# Mutating a nanobody against a MoaD/ThiS family protein

A phenylalanine on a helix, with an isoleucine and a glutamate close by, marks this site on a MoaD/ThiS family protein from a Candidatus Bathyarchaeota archaeon. The binder is a nanobody.

Target sequence: MNAFLSEGVSLRVRVRFFGILREFVGSKEVDLKLNLSDPITVRDVINALQGALGKNVSEKLVSLWNEYSSLLILVNGINIRFSKGLDTLVNDGDEISIFPPGGGG

Starting nanobody: QVQLVESGGGLVQAGGSLRLSCAASGYTSSIYFMGWYRQAPGKERELVAGIFTGSGIEYYADSVKGRFTISRDNAKNTVYLQMNSLKPEDTAVYYCAARVDGEGEYTYWGQGTQVTVSS

Computed backbone of the complex, before any changes:
Amino acid sequence: MNAFLSEGVSLRVRVRFFGILREFVGSKEVDLKLNLSDPITVRDVINALQGALGKNVSEKLVSLWNEYSSLLILVNGINIRFSKGLDTLVNDGDEISIFPPGGGG
Amino acid sequence: QVQLVESGGGLVQAGGSLRLSCAASGYTSSIYFMGWYRQAPGKERELVAGIFTGSGIEYYADSVKGRFTISRDNAKNTVYLQMNSLKPEDTAVYYCAARVDGEGEYTYWGQGTQVTVSS
């Protein structure tokens, strides 16, 4: 019965930022509540962050995220490169960690 | 291990311009982000502008966007902050900062350079 009543799910995700990204965001973390069609991916979470973070900050972060080889993104400690990248599924209660690009060396 | 030397501060009338320079020396290859912070009396230090050394992506605080421009020398050891259309609220000590990767986040700071904008 209930599976037929909802196209979306209420999903809570904690997104944590490290390094200089904390200053871009103005916080070390953001808690999101998403009501989107299942399945929900890292891409969906990143898109929701753009709405939560404000335009100017989001533009710079989106540029970094669109070139995600410059960022390290973990879902519950696991690098999404070892899963499906931005198409990696996100479950209720998951924690996503985002680290800045490494040094220029 | 990293030394930062700022220059270019001073006294300027509102509406004027200044250009800050920051030269980095030492173990600069691990620097992933260089930027400018400012601190006015009684206020917390805030990030004003910065640049990722690998990608070249620039960051600006909302309060300075459109007025300040960060750039980096082709040799990549010096960053500049071009400050145009200066306002009295831009008055602060400006600090160059370099963030290095590695075990634990670490930031190197310059000594600071005073910018005073008079009305």

Every structure and outcome here comes from computed models of the complex, and nothing is measured. Residues are numbered sequentially along each chain rather than by an antibody scheme. Mutated positions always belong to the binder, and each mutant is built on the running best and compared with it.

## 1. Positions 33 and 105

Changing F to V at position 33 and E to F at position 105 is predicted to be severely damaging. In the starting design, F33 in CDR1 rests on target I20 and F24, and E105 in CDR3 lies against target G19. The mutant cannot be placed reliably. Valine may cover the hydrophobic patch less well, but neither mutation can be singled out.

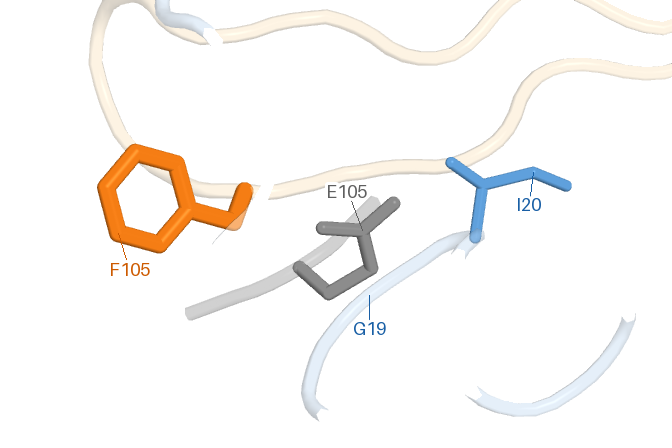
E to F at position 105 is overlaid on the earlier pose, with the old side chain gray, the new one orange, and target G19 and I20 blue. Dashes in these pictures mark polar contacts in a single prediction; some don't hold up in repeat predictions, and the text doesn't count them.

## 2. Position 32

Y to N at position 32 is predicted to be highly damaging. This CDR1 tyrosine hydrogen-bonds to the backbone of target I20 and leans on I20 and P100. With asparagine, no dependable binding mode emerges, which suggests that a small amide cannot replace the ring's broad surface.

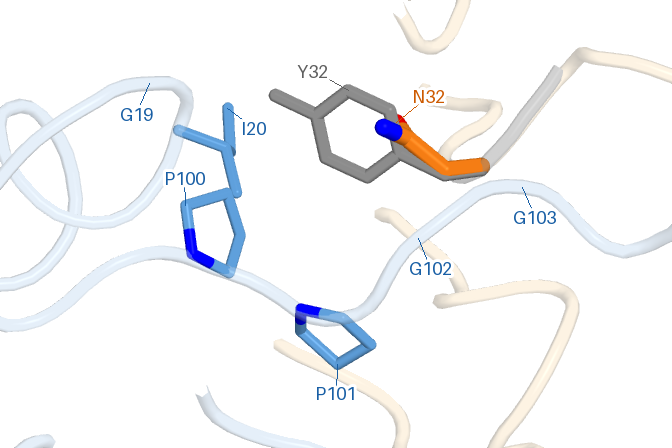
Y to N at position 32 is overlaid on the earlier pose near target I20, P100 and P101.

## 3. Positions 52 and 57

Together, F to N at position 52 and I to D at position 57 are predicted to be tolerated, with no clear gain or loss. In CDR2, F52 originally touches target I20, F24, L64 and P101, and I57 touches target L64. The mutant binds in a different pose, where N52 has no lasting partner and D57 meets target L34 and hydrogen-bonds to the backbone of target N35. This does not show that polar residues suit the original patch, and the starting design remains the running best.

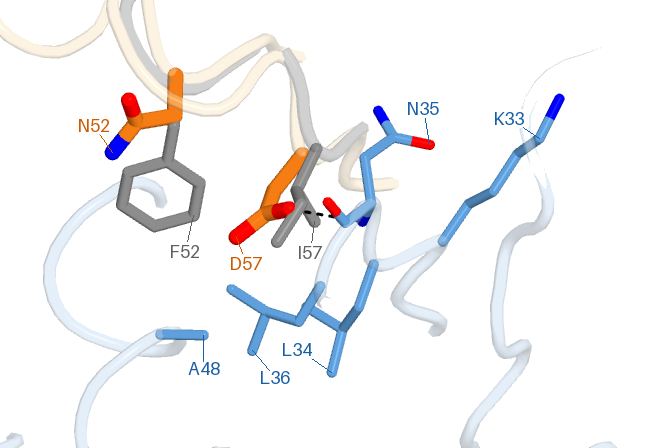
F to N at position 52 and I to D at position 57 appear in the new pose near target L34 and N35.

## 4. Positions 55 and 104

S to N at position 55, with G to Q at position 104, is predicted to be advantageous. Neither original residue holds a steady contact. N55 in CDR2 now hydrogen-bonds to target S63 and rests against target E67, while Q104 in CDR3 stays unengaged. The longer reach of asparagine is a plausible cause, though it is not tested alone.

The pose also shifts. Binder Y32 trades its hydrogen bond to target I20 for one from its own backbone to target Y68, which binder F52 now touches too. Binder F33 and L47 leave target F24. Both mutations are carried forward.

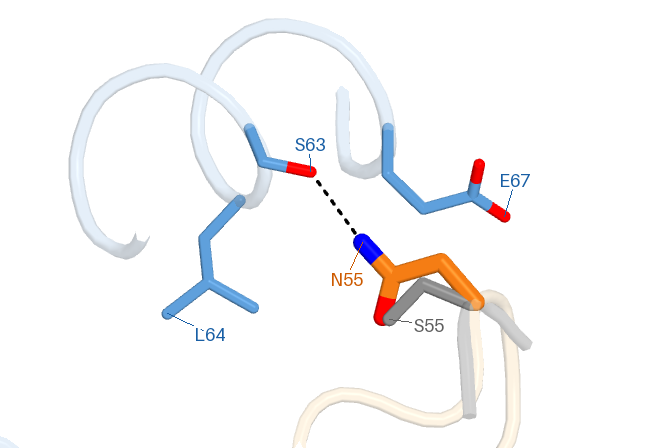
S to N at position 55 appears in the new pose beside target S63, L64 and E67.

## 5. Positions 52 and 105

The pairing of F to W at position 52 with E to D at position 105 is predicted to be very damaging. In the running best, F52 sits against target F24, L64 and Y68, whereas E105 only grazes the target around G19 and P100. The mutant has no trustworthy pose, so contacts cannot reveal which mutation is responsible.

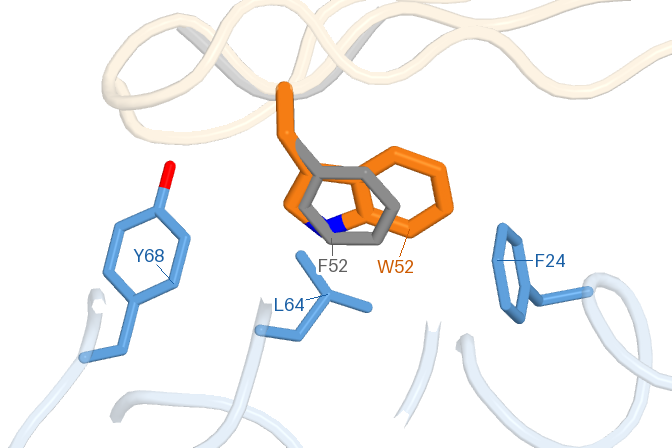
F to W at position 52 is overlaid on the earlier pose with target F24, L64 and Y68.

## 6. Position 59

Y to E at position 59 is predicted to be severely damaging. The CDR2 tyrosine lies on target F24, and the glutamate mutant finds no convincing placement. A carboxylate is probably a poor substitute for a ring against this nonpolar side chain, especially near acidic target E23.

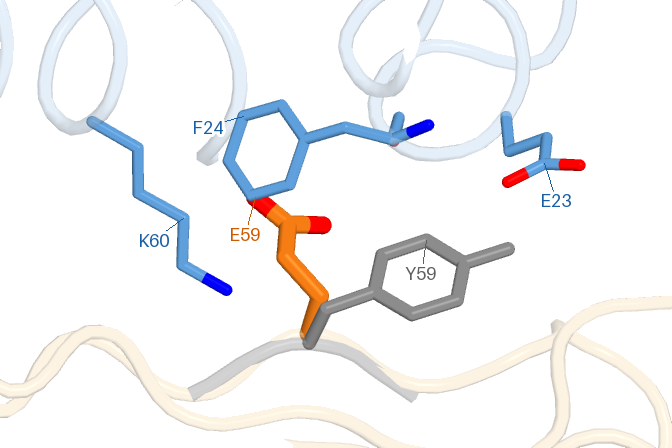
Y to E at position 59 is overlaid on the earlier pose near target E23, F24 and K60.

## 7. Position 52

On its own, F to Y at position 52 is predicted to be highly damaging. Phenylalanine's packing against target F24, L64 and Y68 gives way to an uncertain pose. Tyrosine adds only a hydroxyl, which may be costly to bury there without a hydrogen-bond partner.

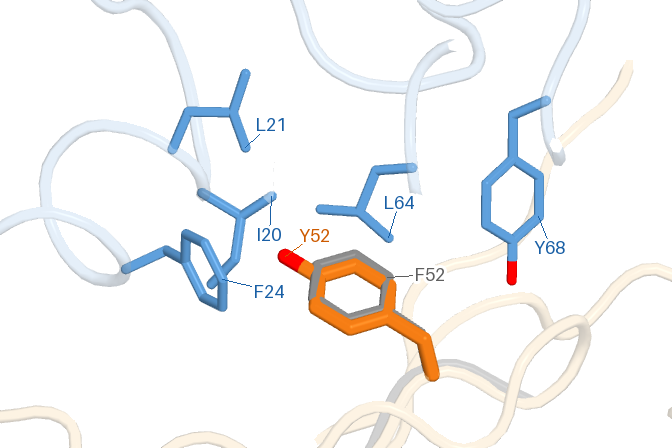
F to Y at position 52 is overlaid on the earlier pose among target I20, L21, F24, L64 and Y68.

## 8. Positions 55 and 103

A mutant with N to D at position 55 and E to Y at position 103 is predicted to be damaging. The pose shifts, and D55 exchanges asparagine's contacts with target S63 and E67 for packing and a backbone hydrogen bond with target Y68. Position 103 in CDR3 has no stable contact before or after. Repulsion from target E67 could explain the loss, although the second mutation may contribute.

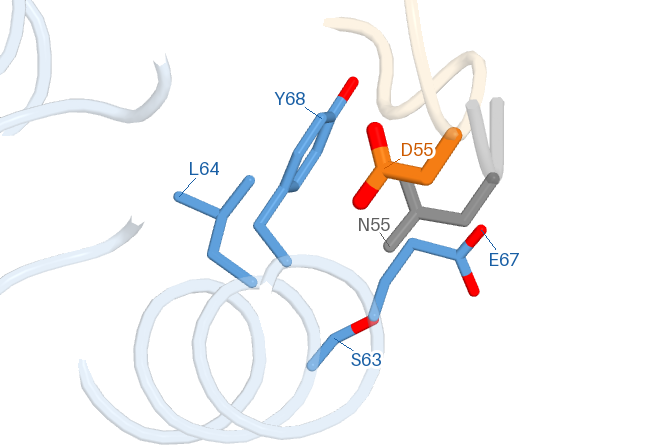
N to D at position 55 is shown with target S63, L64, E67 and Y68.

## 9. Position 54

G to D at position 54 is predicted to be damaging. The backbone of this CDR2 glycine hydrogen-bonds to target Y68. With aspartate, the nanobody adopts another pose in which D54 merely brushes target G102. An acid may be unwelcome so near target E67.

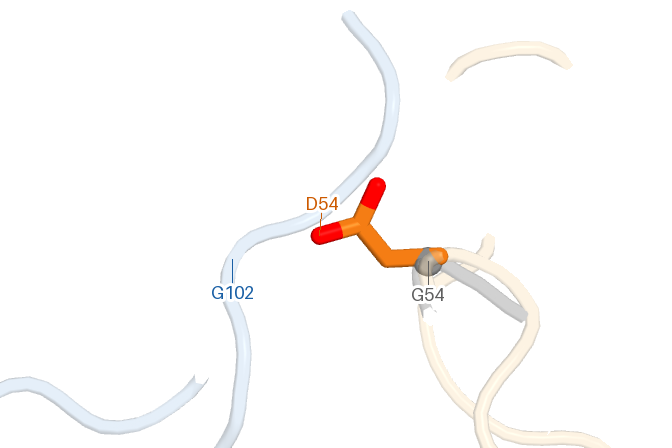
G to D at position 54 appears in the new pose beside target G102.

## 10. Positions 52 and 102

Combining F to I at position 52 with G to S at position 102 is predicted to be very damaging. Binder G102 in CDR3 only skims target G102, while F52 is seated on target F24, L64 and Y68. No reliable pose remains. Branched isoleucine may fit that patch less well than a flat ring, but losing glycine's flexibility could also matter.

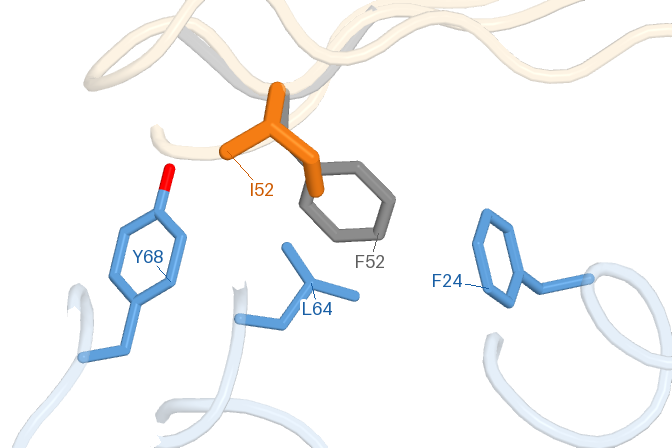
F to I at position 52 is overlaid on the earlier pose with target F24, L64 and Y68.

## 11. Positions 52 and 54

F to L at position 52 plus G to E at position 54 is predicted to be severely damaging. Both original residues engage target Y68, and the mutant cannot be positioned with confidence. A smaller hydrophobe at 52, a new acid near target E67, or both could be responsible.

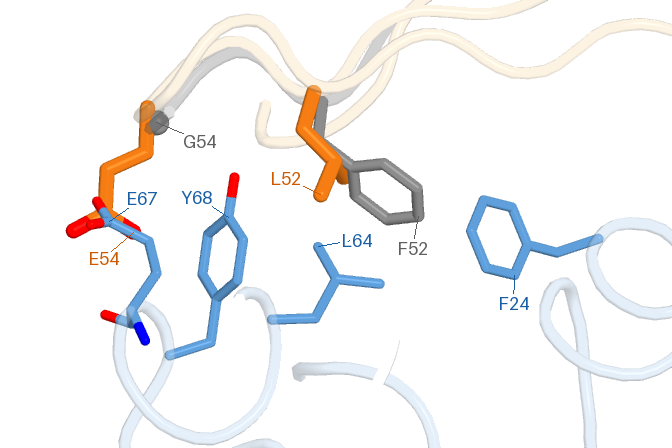
F to L at position 52 and G to E at position 54 are overlaid on the earlier pose near target F24, L64, E67 and Y68.

## 12. Positions 32 and 99

Y to L at position 32 and R to Y at position 99 are jointly predicted to be highly damaging. Binder Y32 contacts target Y68 and P101, and R99 in CDR3 lies along target I20. The mutant's placement is unresolved. It loses a ring at one position and a positive charge at the other, and their effects cannot be separated.

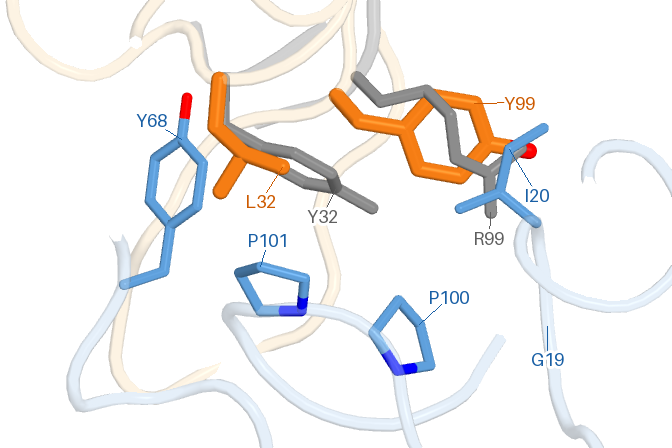
Y to L at position 32 and R to Y at position 99 are shown with target I20, Y68 and P101.

## 13. Positions 54 and 105

Changing G to K at position 54 and E to F at position 105 is predicted to be advantageous. K54 keeps the backbone hydrogen bond to target Y68 and adds packing against target E67 and Y68. F105 settles onto target F18, G19, F99 and P100, a region that glutamate hardly reaches.

Lysine plausibly suits its acidic neighbour, and phenylalanine the nonpolar surface, but neither earns sole credit. Both join the running best. F105 also occurs in mutant 1, which casts suspicion on the valine there, although the backgrounds differ.

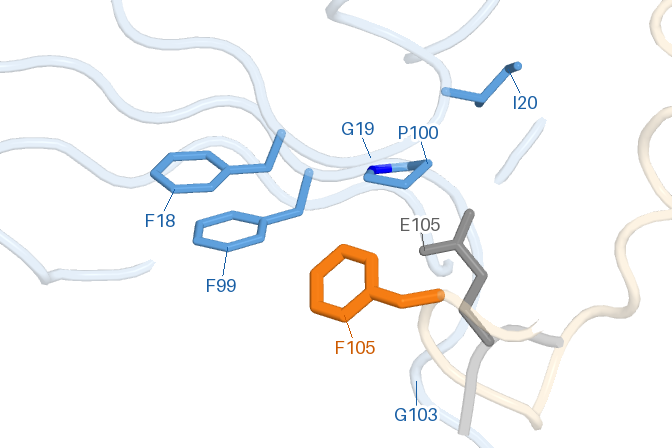
E to F at position 105 is shown with target F18, G19, F99 and P100.

## 14. Positions 54 and 102

K to R at position 54, with G to K at position 102, is predicted to be very damaging. Binder K54 rests on target E67 and Y68, while binder G102 lightly touches the target's terminal glycines, G102 to G104. The mutant yields no credible pose. Arginine preserves the charge, so its shape or the added side chain at 102 may be the problem.

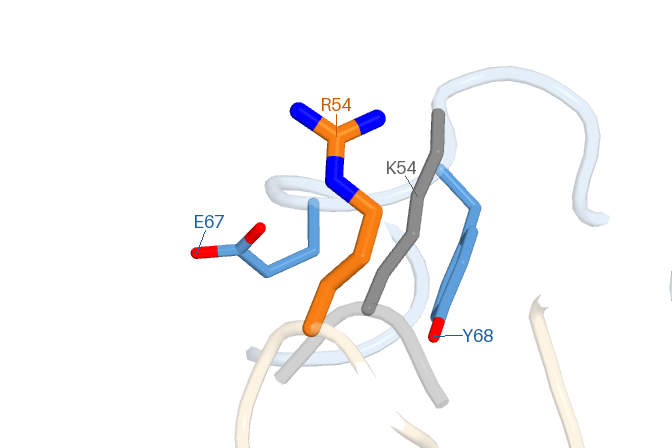
K to R at position 54 is shown beside target E67 and Y68.

## 15. Position 54

By itself, K to N at position 54 is predicted to be severely damaging. Lysine lies along target E67 and Y68, whereas the asparagine mutant has no dependable pose. Since glycine also supports a modelled complex, asparagine may fail by offering neither lysine's reach and charge nor glycine's backbone freedom.

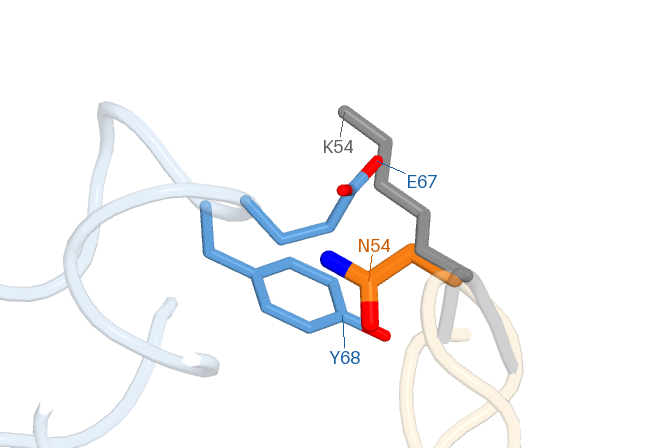
K to N at position 54 is overlaid on the earlier pose beside target E67 and Y68.

## 16. Positions 32 and 102

The combination of Y to F at position 32 and G to A at position 102 is predicted to be highly damaging. Y32 contacts target I20, Y68, P100 and P101, but F32 retains only P101 and loses the backbone hydrogen bond to Y68. A102 just grazes target G104, and binder F105 loses target F18 and G19. Either the missing hydroxyl or a stiffer CDR3 could unsettle the interface.

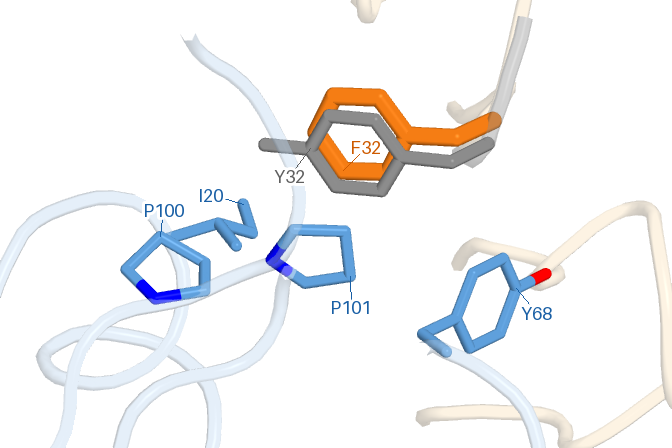
Y to F at position 32 is shown with target I20, Y68, P100 and P101.

## 17. Position 52

F to W at position 52 is predicted to be advantageous. Tryptophan keeps the contacts with target F24, L64 and Y68 and extends to target I20, L21, L71 and P101, apparently filling the hydrophobic pocket more completely. It is carried forward. The failure of mutant 5 may therefore reflect its aspartate at 105 or the absence of binder K54 and F105.

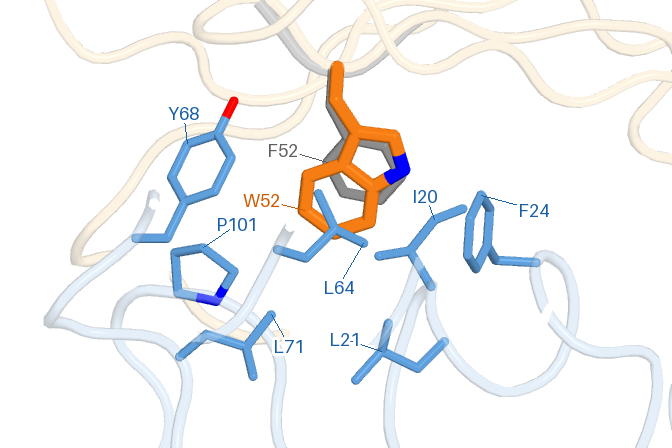
F to W at position 52 is shown among target I20, L21, F24, L64, Y68, L71 and P101.

## The final design and what the target wants

The best design overall is mutant 17: QVQLVESGGGLVQAGGSLRLSCAASGYTSSIYFMGWYRQAPGKERELVAGIWTKNGIEYYADSVKGRFTISRDNAKNTVYLQMNSLKPEDTAVYYCAARVDGEQFYTYWGQGTQVTVSS

It carries W52, K54, N55, Q104 and F105 and is predicted to be far better than the start, with moderate confidence in the modelled interface.

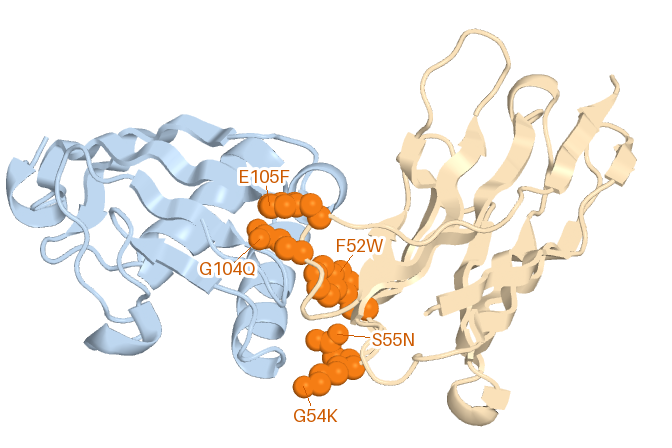
The final complex shows the target in pale blue and the binder in pale orange, with side chains that differ from the start as orange spheres.

The predictions favor an aromatic core, with binder W52 in the pocket bordered by target F24, L64 and Y68, binder Y59 on target F24, and binder Y32 against target I20, P100 and P101. Binder F33 and R99 also cover target I20, while target E23 takes a hydrogen bond from framework Y37 and a salt bridge from R99.

At the rim, they favor binder K54 and N55 beside target E67, together with F105 at target G19 and Q104, which reaches the target's terminal glycines in the final model. These mutations arrive in pairs, so their individual worth is uncertain.

The models argue against acids at binder positions 54, 55 and 59, asparagine at 54, replacing Y32, and tyrosine or aliphatic residues at 52, though some of that evidence also comes from paired mutations. Keeping binder G102 is the cautious choice, since every mutant that replaces it fares badly, always alongside another change.